Designing a nanobody against a 2'-5'-oligoadenylate synthase-like protein

A phenylalanine sits in a loop of 2'-5'-oligoadenylate synthase 1-like isoform X1, from Euteleostomi, followed directly by two arginines. This loop and the acidic start of a nearby helix form the site approached by our binder, a nanobody. All structures and outcomes here come from computation, and none has been measured in the laboratory.

The target sequence is: MGVPGVHNCRGSFLIPRCQLRQCGPGASSCHNSSQIRSSLMVAGSTCLLADLKLHLYRKLHLCNDSDEAQLCALALLPYQVDFVKASVSRVKELIRLMMHWFKTSFASTTEENKFRRLPSSYTVELLTIYIWERAEKPLFFSLVQGMRAVLKLLVRYAEIDVVWHRHYHRKFPIFVKVYQKHTRLFILDPVNPTINVCDTCNAWDEVAHVARRSLLKPLFSRVRAEPPWLFTNDW

The starting nanobody is: QVQLVESGGGLVQAGDSLRLSCAASGRTFDIFYMGWFRQAPGKERERVASINRSGDTIDYADSVKGRFTISRDNAKRTLYLQMNTLKPEDTAVYYCAALGPGSRIYWGQGTQVTVSS

Here is the predicted structure of the unmutated complex.
């Protein structure tokens, strides 16, 4: 069940005049990725979904207008949700644990946000998925070990350089353009190739400080990296 | 536990410059963010500028970009605001503020800046 594949669009059951805007009454239902997938499976319209994504990538590459770029980014939002939802059950447990840690560790009301911008929840989700993949995608693992690994990455935020190459072909012009500019602290959105998700955050030093203090709590005091987490031993 | 004291306000003419200072004392080790805010008569307090501990992340209100510069000297525990090309619209009480542990916000007493035309 990999990335939504272009090869699904090339089957003999493709309906030539299928249109995404004819998903049904109500414009909002056309943007629901689960609803769209259900409709596409019945009518073979998976090709139209892949065509829309490719169309949005072309518009993003050619766009000089920030308003048009923003509209393309909004149209890509359902695919971001799908990326996280595709995680296996054990990874979702770790994501929920990390979300709880994040939400209980930081206040982000209007008053605090006058001073700084925290990483988004999506950023924490992406880093959790990255750590799991870095551990070679174990189906079974200790949540404490996984949480420890994510926290250790947050302490080392300046070294973050994350790209999901399987979601982007290196020859896509928009990907090449963004990748050539990048410097560390970098997380390329696996869905929108124009977004380094780190660019909206200026609070990494605070996050790292709290992560370091969290690693000193009794939960972690006698926890050492074990396979598959041995890559964190140098962290 | 953090105390903030502003200085450097006063009366100036349009086009002049002023430099505000804010001395921080107490438990300042865990202060990650500081900023300048201002409140004109009859208006809500607004952020003018903010800066993180390292000084590598700085934000300005659109109305002051290019004219004001925020900086901090961690060794002296002092926050600065260099205000150039002052306009009558910049007239306000200016407050130093800090975001500390537990998301607690600390405020200074304020210093008056008045810009005459």

Numbering runs sequentially along each chain rather than following an antibody scheme. Residues discussed with numbers up to 105 are the binder's, and higher ones are the target's. Each mutant is built on and compared with the baseline, the best design so far.

We begin with Asp56Asn in CDR2 and Pro101Leu in CDR3, where neither original residue touches the target consistently. Does this pair weaken the predicted interaction? No, it tightens. Leu101 rests against target His209, while Asn56 still has no regular partner. Elsewhere, Tyr33 reaches target Asn202 and Asp59 loses its hydrogen bond to it. Leucine may add useful nonpolar contact with the helix, though either mutation could be responsible. Both enter the baseline.

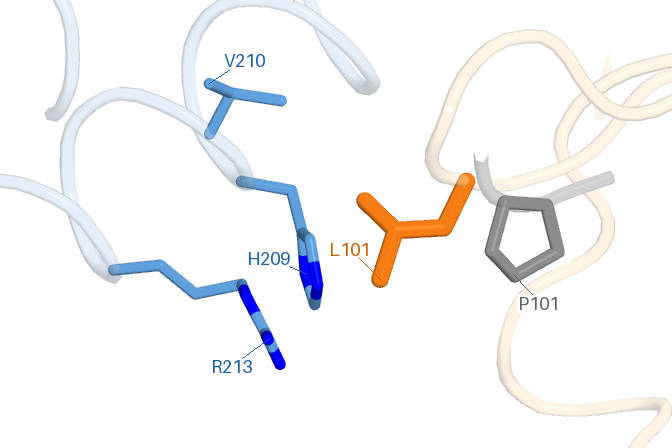
Pro101Leu near target His209, Val210 and Arg213, with the old side chain gray, the new one orange and target residues blue. Here and below, any dashes link polar atoms that lie close in one sampled model; the description keeps to bonds found in a majority of the models.

Ala97Tyr and Ser103Gln enlarge two CDR3 residues that lie against target Phe115 and Glu112, respectively. Does predicted binding go up, go down or stay flat? Down. Tyr97 leaves Phe115 and hydrogen-bonds to the backbone of Glu112, Gln103 meets Ala107, and the nanobody shifts, separating Tyr33 from target Asn202 and Ala203. The larger side chains may not fit the original arrangement, so neither is kept.

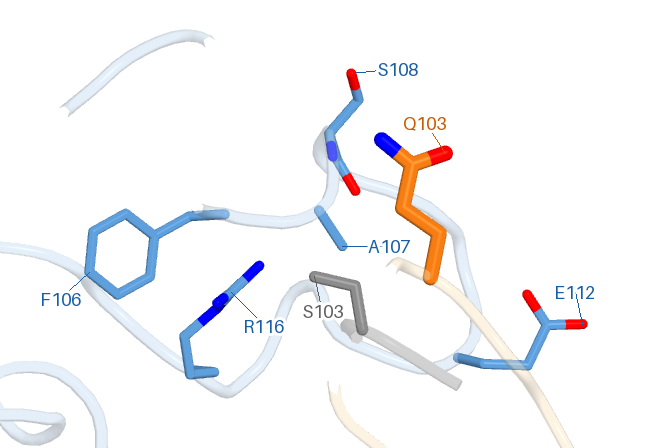
Ser103Gln with target Phe106, Ala107, Ser108, Glu112 and Arg116.

Tyr33 in CDR1 spans the site, touching target Phe115, Arg116, Asn202 and Ala203 and hydrogen-bonding to Glu206. Would you expect Tyr33Lys, together with Ser103Asp beside target Glu112, to loosen the modelled hold? Yes, greatly, and the binder can no longer be placed reliably. Lysine would bring positive charge near Arg116, and aspartate negative charge near Glu112, so repulsion is plausible at either position. The baseline stands.

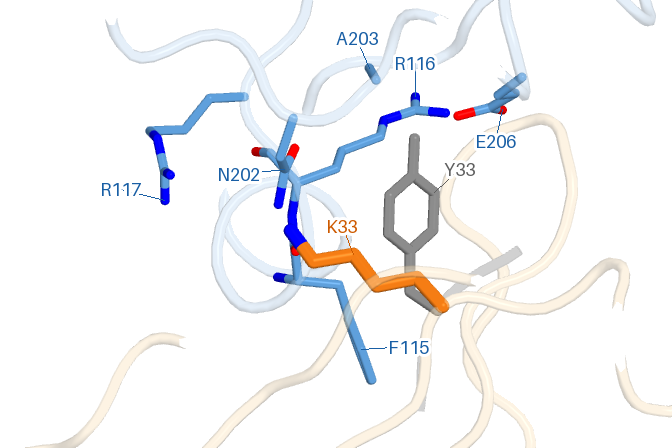
Tyr33Lys overlaid on the baseline's pose, with target Phe115, Arg116, Arg117, Asn202, Ala203 and Glu206.

Leu99 in CDR3 nestles against target Glu112, Phe115 and Arg116, and Ser103 also touches Glu112. Do Leu99His and Ser103Ile weaken the predicted interaction? Yes, severely, leaving no trustworthy pose to inspect. A rigid histidine ring may fit poorly against the loop, and isoleucine replaces a small polar group with nonpolar bulk. Both are dropped.

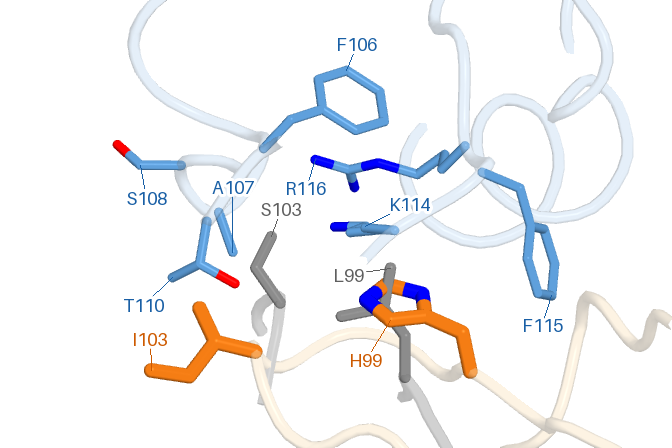
Leu99His and Ser103Ile with target Phe106, Ala107, Ser108, Thr110, Lys114, Phe115 and Arg116.

Phe32 in CDR1 covers target Asp205, Glu206 and His209, while Thr57 in CDR2 leans on Asn202. Up, down or flat: where do Phe32Leu and Thr57Ile send predicted binding? Far down. Leu32 retains only Glu206. Ile57 keeps Asn202 and adds Trp204, and binder Asn52 gains a hydrogen bond to Asp205, but these additions evidently do not compensate. Losing a broad ring against the helix is a likely cost, although Ile57 may share the blame. Neither stays.

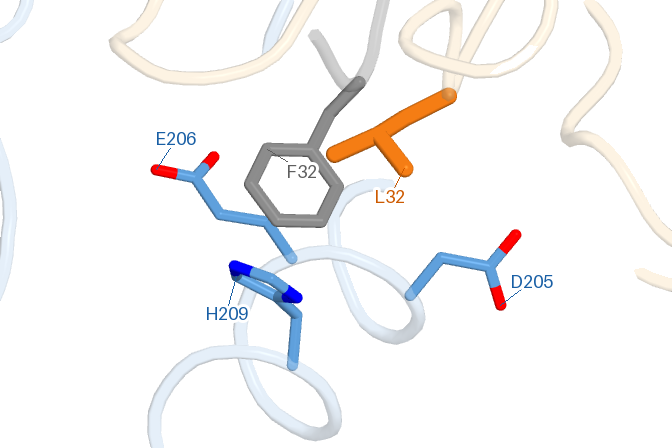
Phe32Leu with target Asp205, Glu206 and His209.

In CDR2, Asn52 only grazes target Asn202, and Ser54 is scarcely in reach of Asp205. Would Asn52Leu with Ser54Glu loosen the modelled hold? Yes, by a wide margin, and the placement becomes uncertain. Glutamate would add a negative charge close to Asp205, while leucine's side chain offers no hydrogen bonds to this polar patch. The baseline is unchanged.

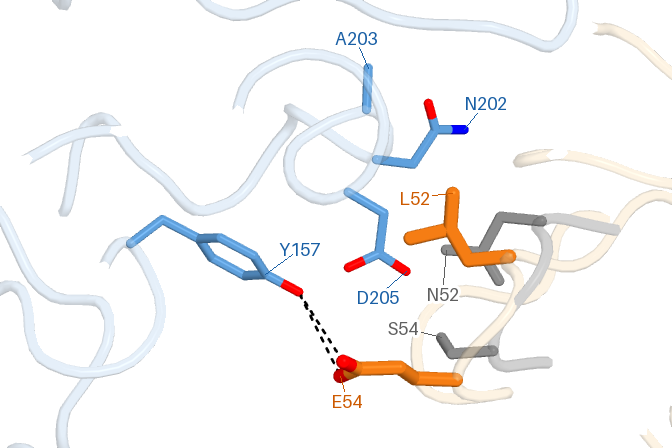
Asn52Leu and Ser54Glu with target Tyr157, Asn202, Ala203 and Asp205.

Asn52Tyr changes that same lightly engaged position, this time alongside Ile105Leu in CDR3, where isoleucine touches target Glu111 and Phe115. Does this combination weaken the predicted interaction? Yes, sharply, with no dependable binding arrangement. Tyrosine may be too large for position 52, and even moving a branch from isoleucine to leucine can disturb packing. Both are set aside.

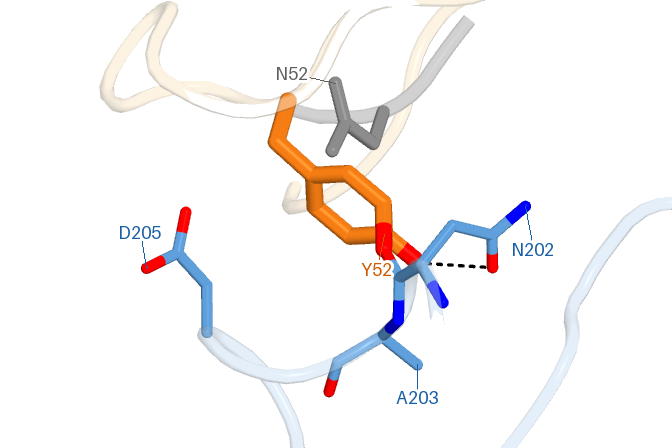
Asn52Tyr with target Asn202, Ala203 and Asp205.

Asn52Asp comes alone, turning the amide that brushes target Asn202 into a similarly sized acid. Is predicted binding up, down or flat? Up. Yet Asp52 has no consistent target partner. Framework Arg47 gains contact with target Lys114, while Phe32 loses Asp205, Tyr33 loses Asn202 and Ser103 loses Glu112. These contacts do not explain the gain, but it belongs to this one mutation, and Asp52 joins the baseline.

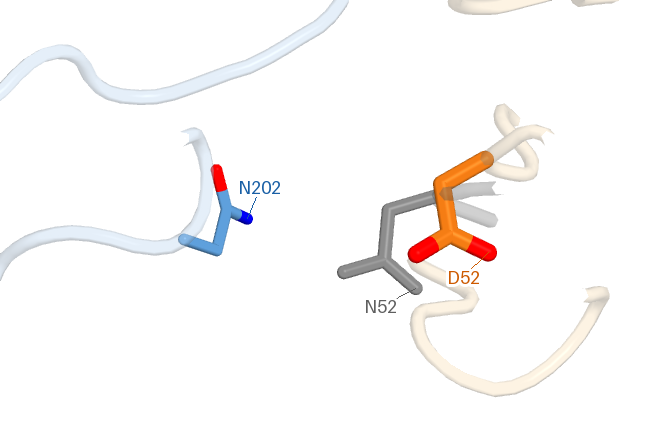
Asn52Asp beside target Asn202.

Tyr33Ile and Leu99Thr shrink two central residues. Both originals touch target Phe115 and Arg116, with Tyr33 also hydrogen-bonding to Glu206 and Leu99 reaching Glu112. Would you expect the modelled hold to loosen? It tightens instead. Ile33 lies against Phe115, Asn202 and Ala203, while Thr99 keeps Phe115 and Arg116 and hydrogen-bonds to Asn113. The binder shifts, bringing Ser50 onto Phe115 and Phe32 back to Asp205, and Asp52 now hydrogen-bonds to the backbone of target Trp204. Framework contacts with target Lys114 disappear, as does Leu101's contact with Arg213. The smaller side chains perhaps let the nanobody seat better, and they are carried forward together.

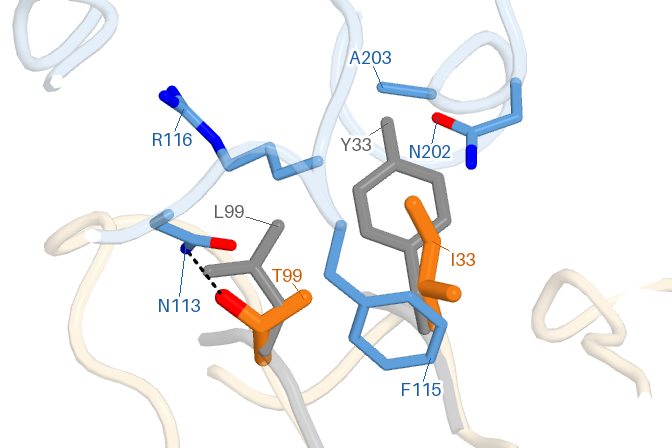
Tyr33Ile and Leu99Thr, with the earlier binder overlaid on the mutant's pose, near target Asn113, Phe115, Arg116, Asn202 and Ala203.

Asp52 now hydrogen-bonds to the backbone of target Trp204 and Asp205, close to the latter's like charge, and Thr99 bonds to Asn113. Do the reversions Asp52Asn and Thr99Leu weaken the predicted interaction? Yes, heavily. Asn52 merely skims Asn202 and Asp205, and Leu99 touches Phe115 and Arg116 without the hydrogen bond. Binder Ile33, Arg53 and Asn56 also lose contact with Ala203, Asp205 and Tyr157, respectively. The lost hydrogen bonds probably outweigh any relief from repulsion, so the baseline holds.

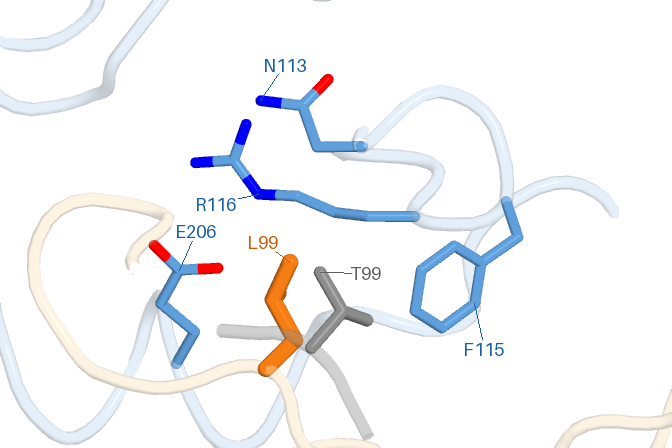
Thr99Leu with target Asn113, Phe115, Arg116 and Glu206.

Ala97Ser and Arg104Thr both fall in CDR3, where Ala97 abuts target Phe115 and Arg104 just brushes Asn113. Does predicted binding rise, fall or stay level? It falls steeply, and no credible pose emerges. A hydroxyl may be poorly accommodated in alanine's snug place against the ring, or Arg104 may support the binder's own loop. Neither mutation is retained.

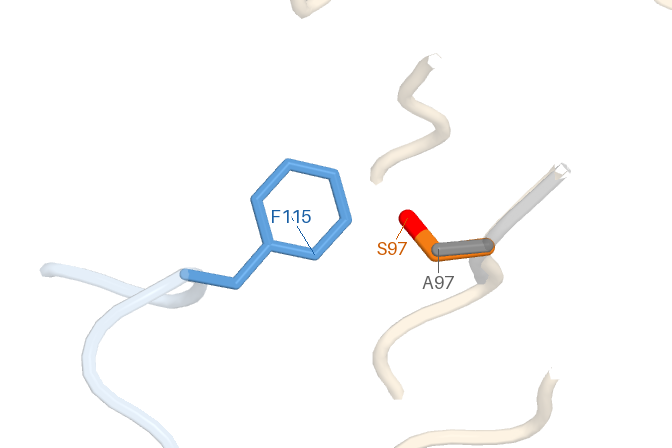
Ala97Ser overlaid on the baseline's pose, beside target Phe115.

Asp59 in CDR2 forms a salt bridge with target Arg117. Would Asp59Asn alone loosen the modelled hold? Yes, drastically, and the binder's position becomes unreliable. Asparagine preserves the shape but removes the charge, which strongly suggests that the charge pairing matters. Asp59 stays.

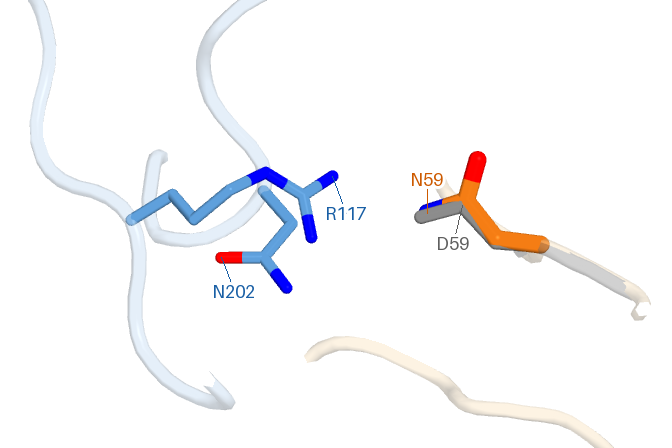
Asp59Asn overlaid on the baseline's pose, with target Arg117 and Asn202.

Thr57 rests on target Asn202, and the backbone of Gly100 in CDR3 hydrogen-bonds to Arg116. Do Thr57Asp and Gly100Ser weaken the predicted interaction? Yes, very much, with no convincing placement. Glycine permits backbone shapes that serine finds costly, which may matter for that bond, and aspartate may not reproduce threonine's fit. The pair is discarded.

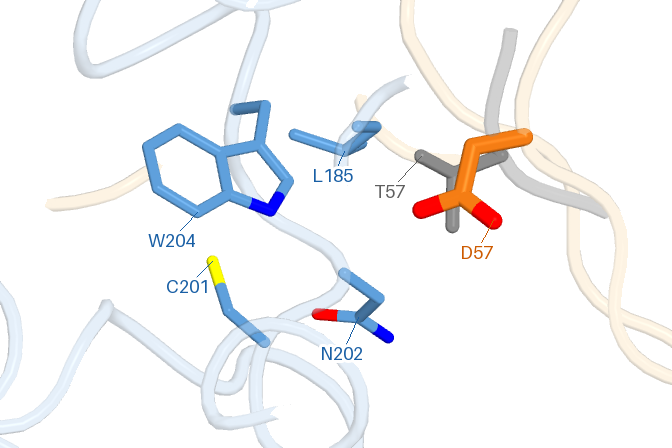
Thr57Asp overlaid on the baseline's pose, with target Leu185, Cys201, Asn202 and Trp204.

Ile33 bridges target Phe115, Asn202 and Ala203, while Thr99 touches Phe115 and Arg116 and bonds to Asn113. Up, down or flat: how do Ile33Thr and Thr99Asn affect predicted binding? Far down, and the pose is left in doubt. Both mutations remove nonpolar surface beside Phe115, a plausible cause even though asparagine can still form hydrogen bonds. The baseline remains.

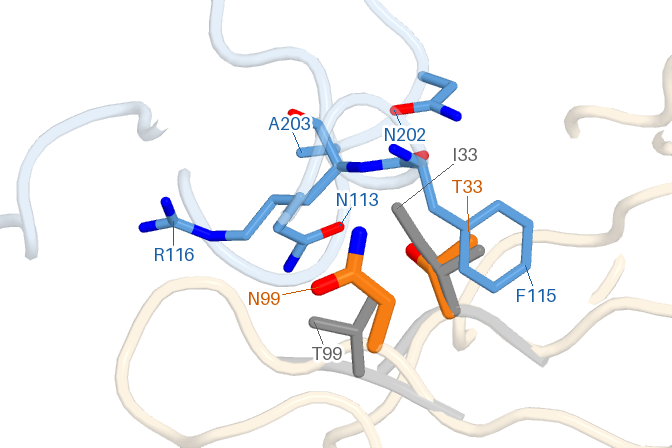
Ile33Thr and Thr99Asn overlaid on the baseline's pose, with target Asn113, Phe115, Arg116, Asn202 and Ala203.

Asp52 engages the target backbone at Trp204 and Asp205, and Leu101 lies against Glu206 and His209. Would you expect Asp52Asn with Leu101Pro to loosen the modelled hold? Yes, substantially. Asn52 bonds to Asp205 but loses the backbone pairing. Pro101 keeps Glu206 and gains a backbone hydrogen bond to Arg116, yet leaves His209. Binder Arg53 and Ser103 also lose packing against Asp205 and Arg116, respectively. A poorer fit along the helix seems likely, and neither reversion is kept.

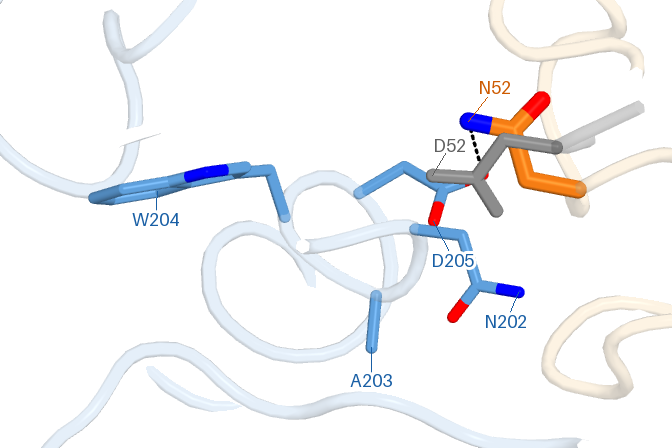
Asp52Asn with target Asn202, Ala203, Trp204 and Asp205.

The best design overall therefore carries Tyr33Ile, Asn52Asp, Asp56Asn, Leu99Thr and Pro101Leu. It is predicted to bind far better than the starting nanobody, with a confidently modelled interface.

Its sequence is: QVQLVESGGGLVQAGDSLRLSCAASGRTFDIFIMGWFRQAPGKERERVASIDRSGNTIDYADSVKGRFTISRDNAKRTLYLQMNTLKPEDTAVYYCAATGLGSRIYWGQGTQVTVSS

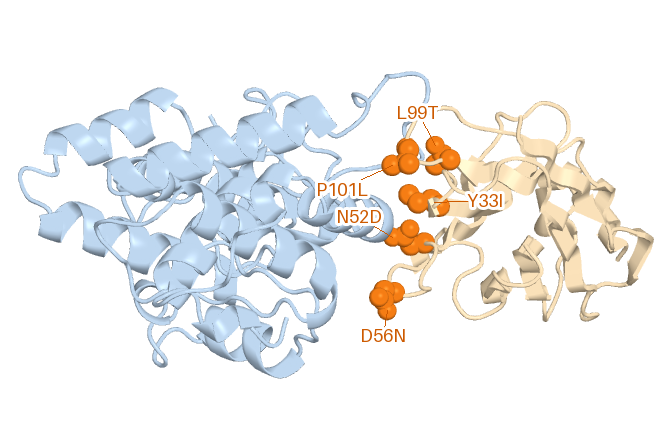
The whole final complex, with the target pale blue, the binder pale orange and side chains that differ from the start shown as orange spheres.

What does this target want from a binder? The predictions favor a close, largely nonpolar surround for target Phe115, supplied by Ile33, Phe37, Ser50, Ala97 and Thr99. Thr99 combines packing with a hydrogen bond to target Asn113, while Ser103 and the Gly100 backbone bond to Arg116. Target Arg117 calls for a negative charge at binder position 59.

Along the target helix, the predictions favor aromatic Phe32 and hydrophobic Leu101 against Glu206 and His209. Nearby they favor small polar residues in CDR2: Asp52 at the backbone of Trp204 and Asp205, Ser54 bonding to Asp205 and Tyr157, Asn56 bonding to Tyr157, and Thr57 against Asn202. Aspartate suits position 52 despite its acidic neighbor, plausibly because backbone amides at the start of a helix welcome a carboxylate.

The predictions argue against neutralizing Asp59 or returning position 52 to asparagine, the two points supported by single mutations. More tentatively, since the other mutations came in pairs, they discourage bulk at 52, 97 and 103, lysine or threonine at 33, histidine or asparagine at 99, and replacing Phe32 or Gly100.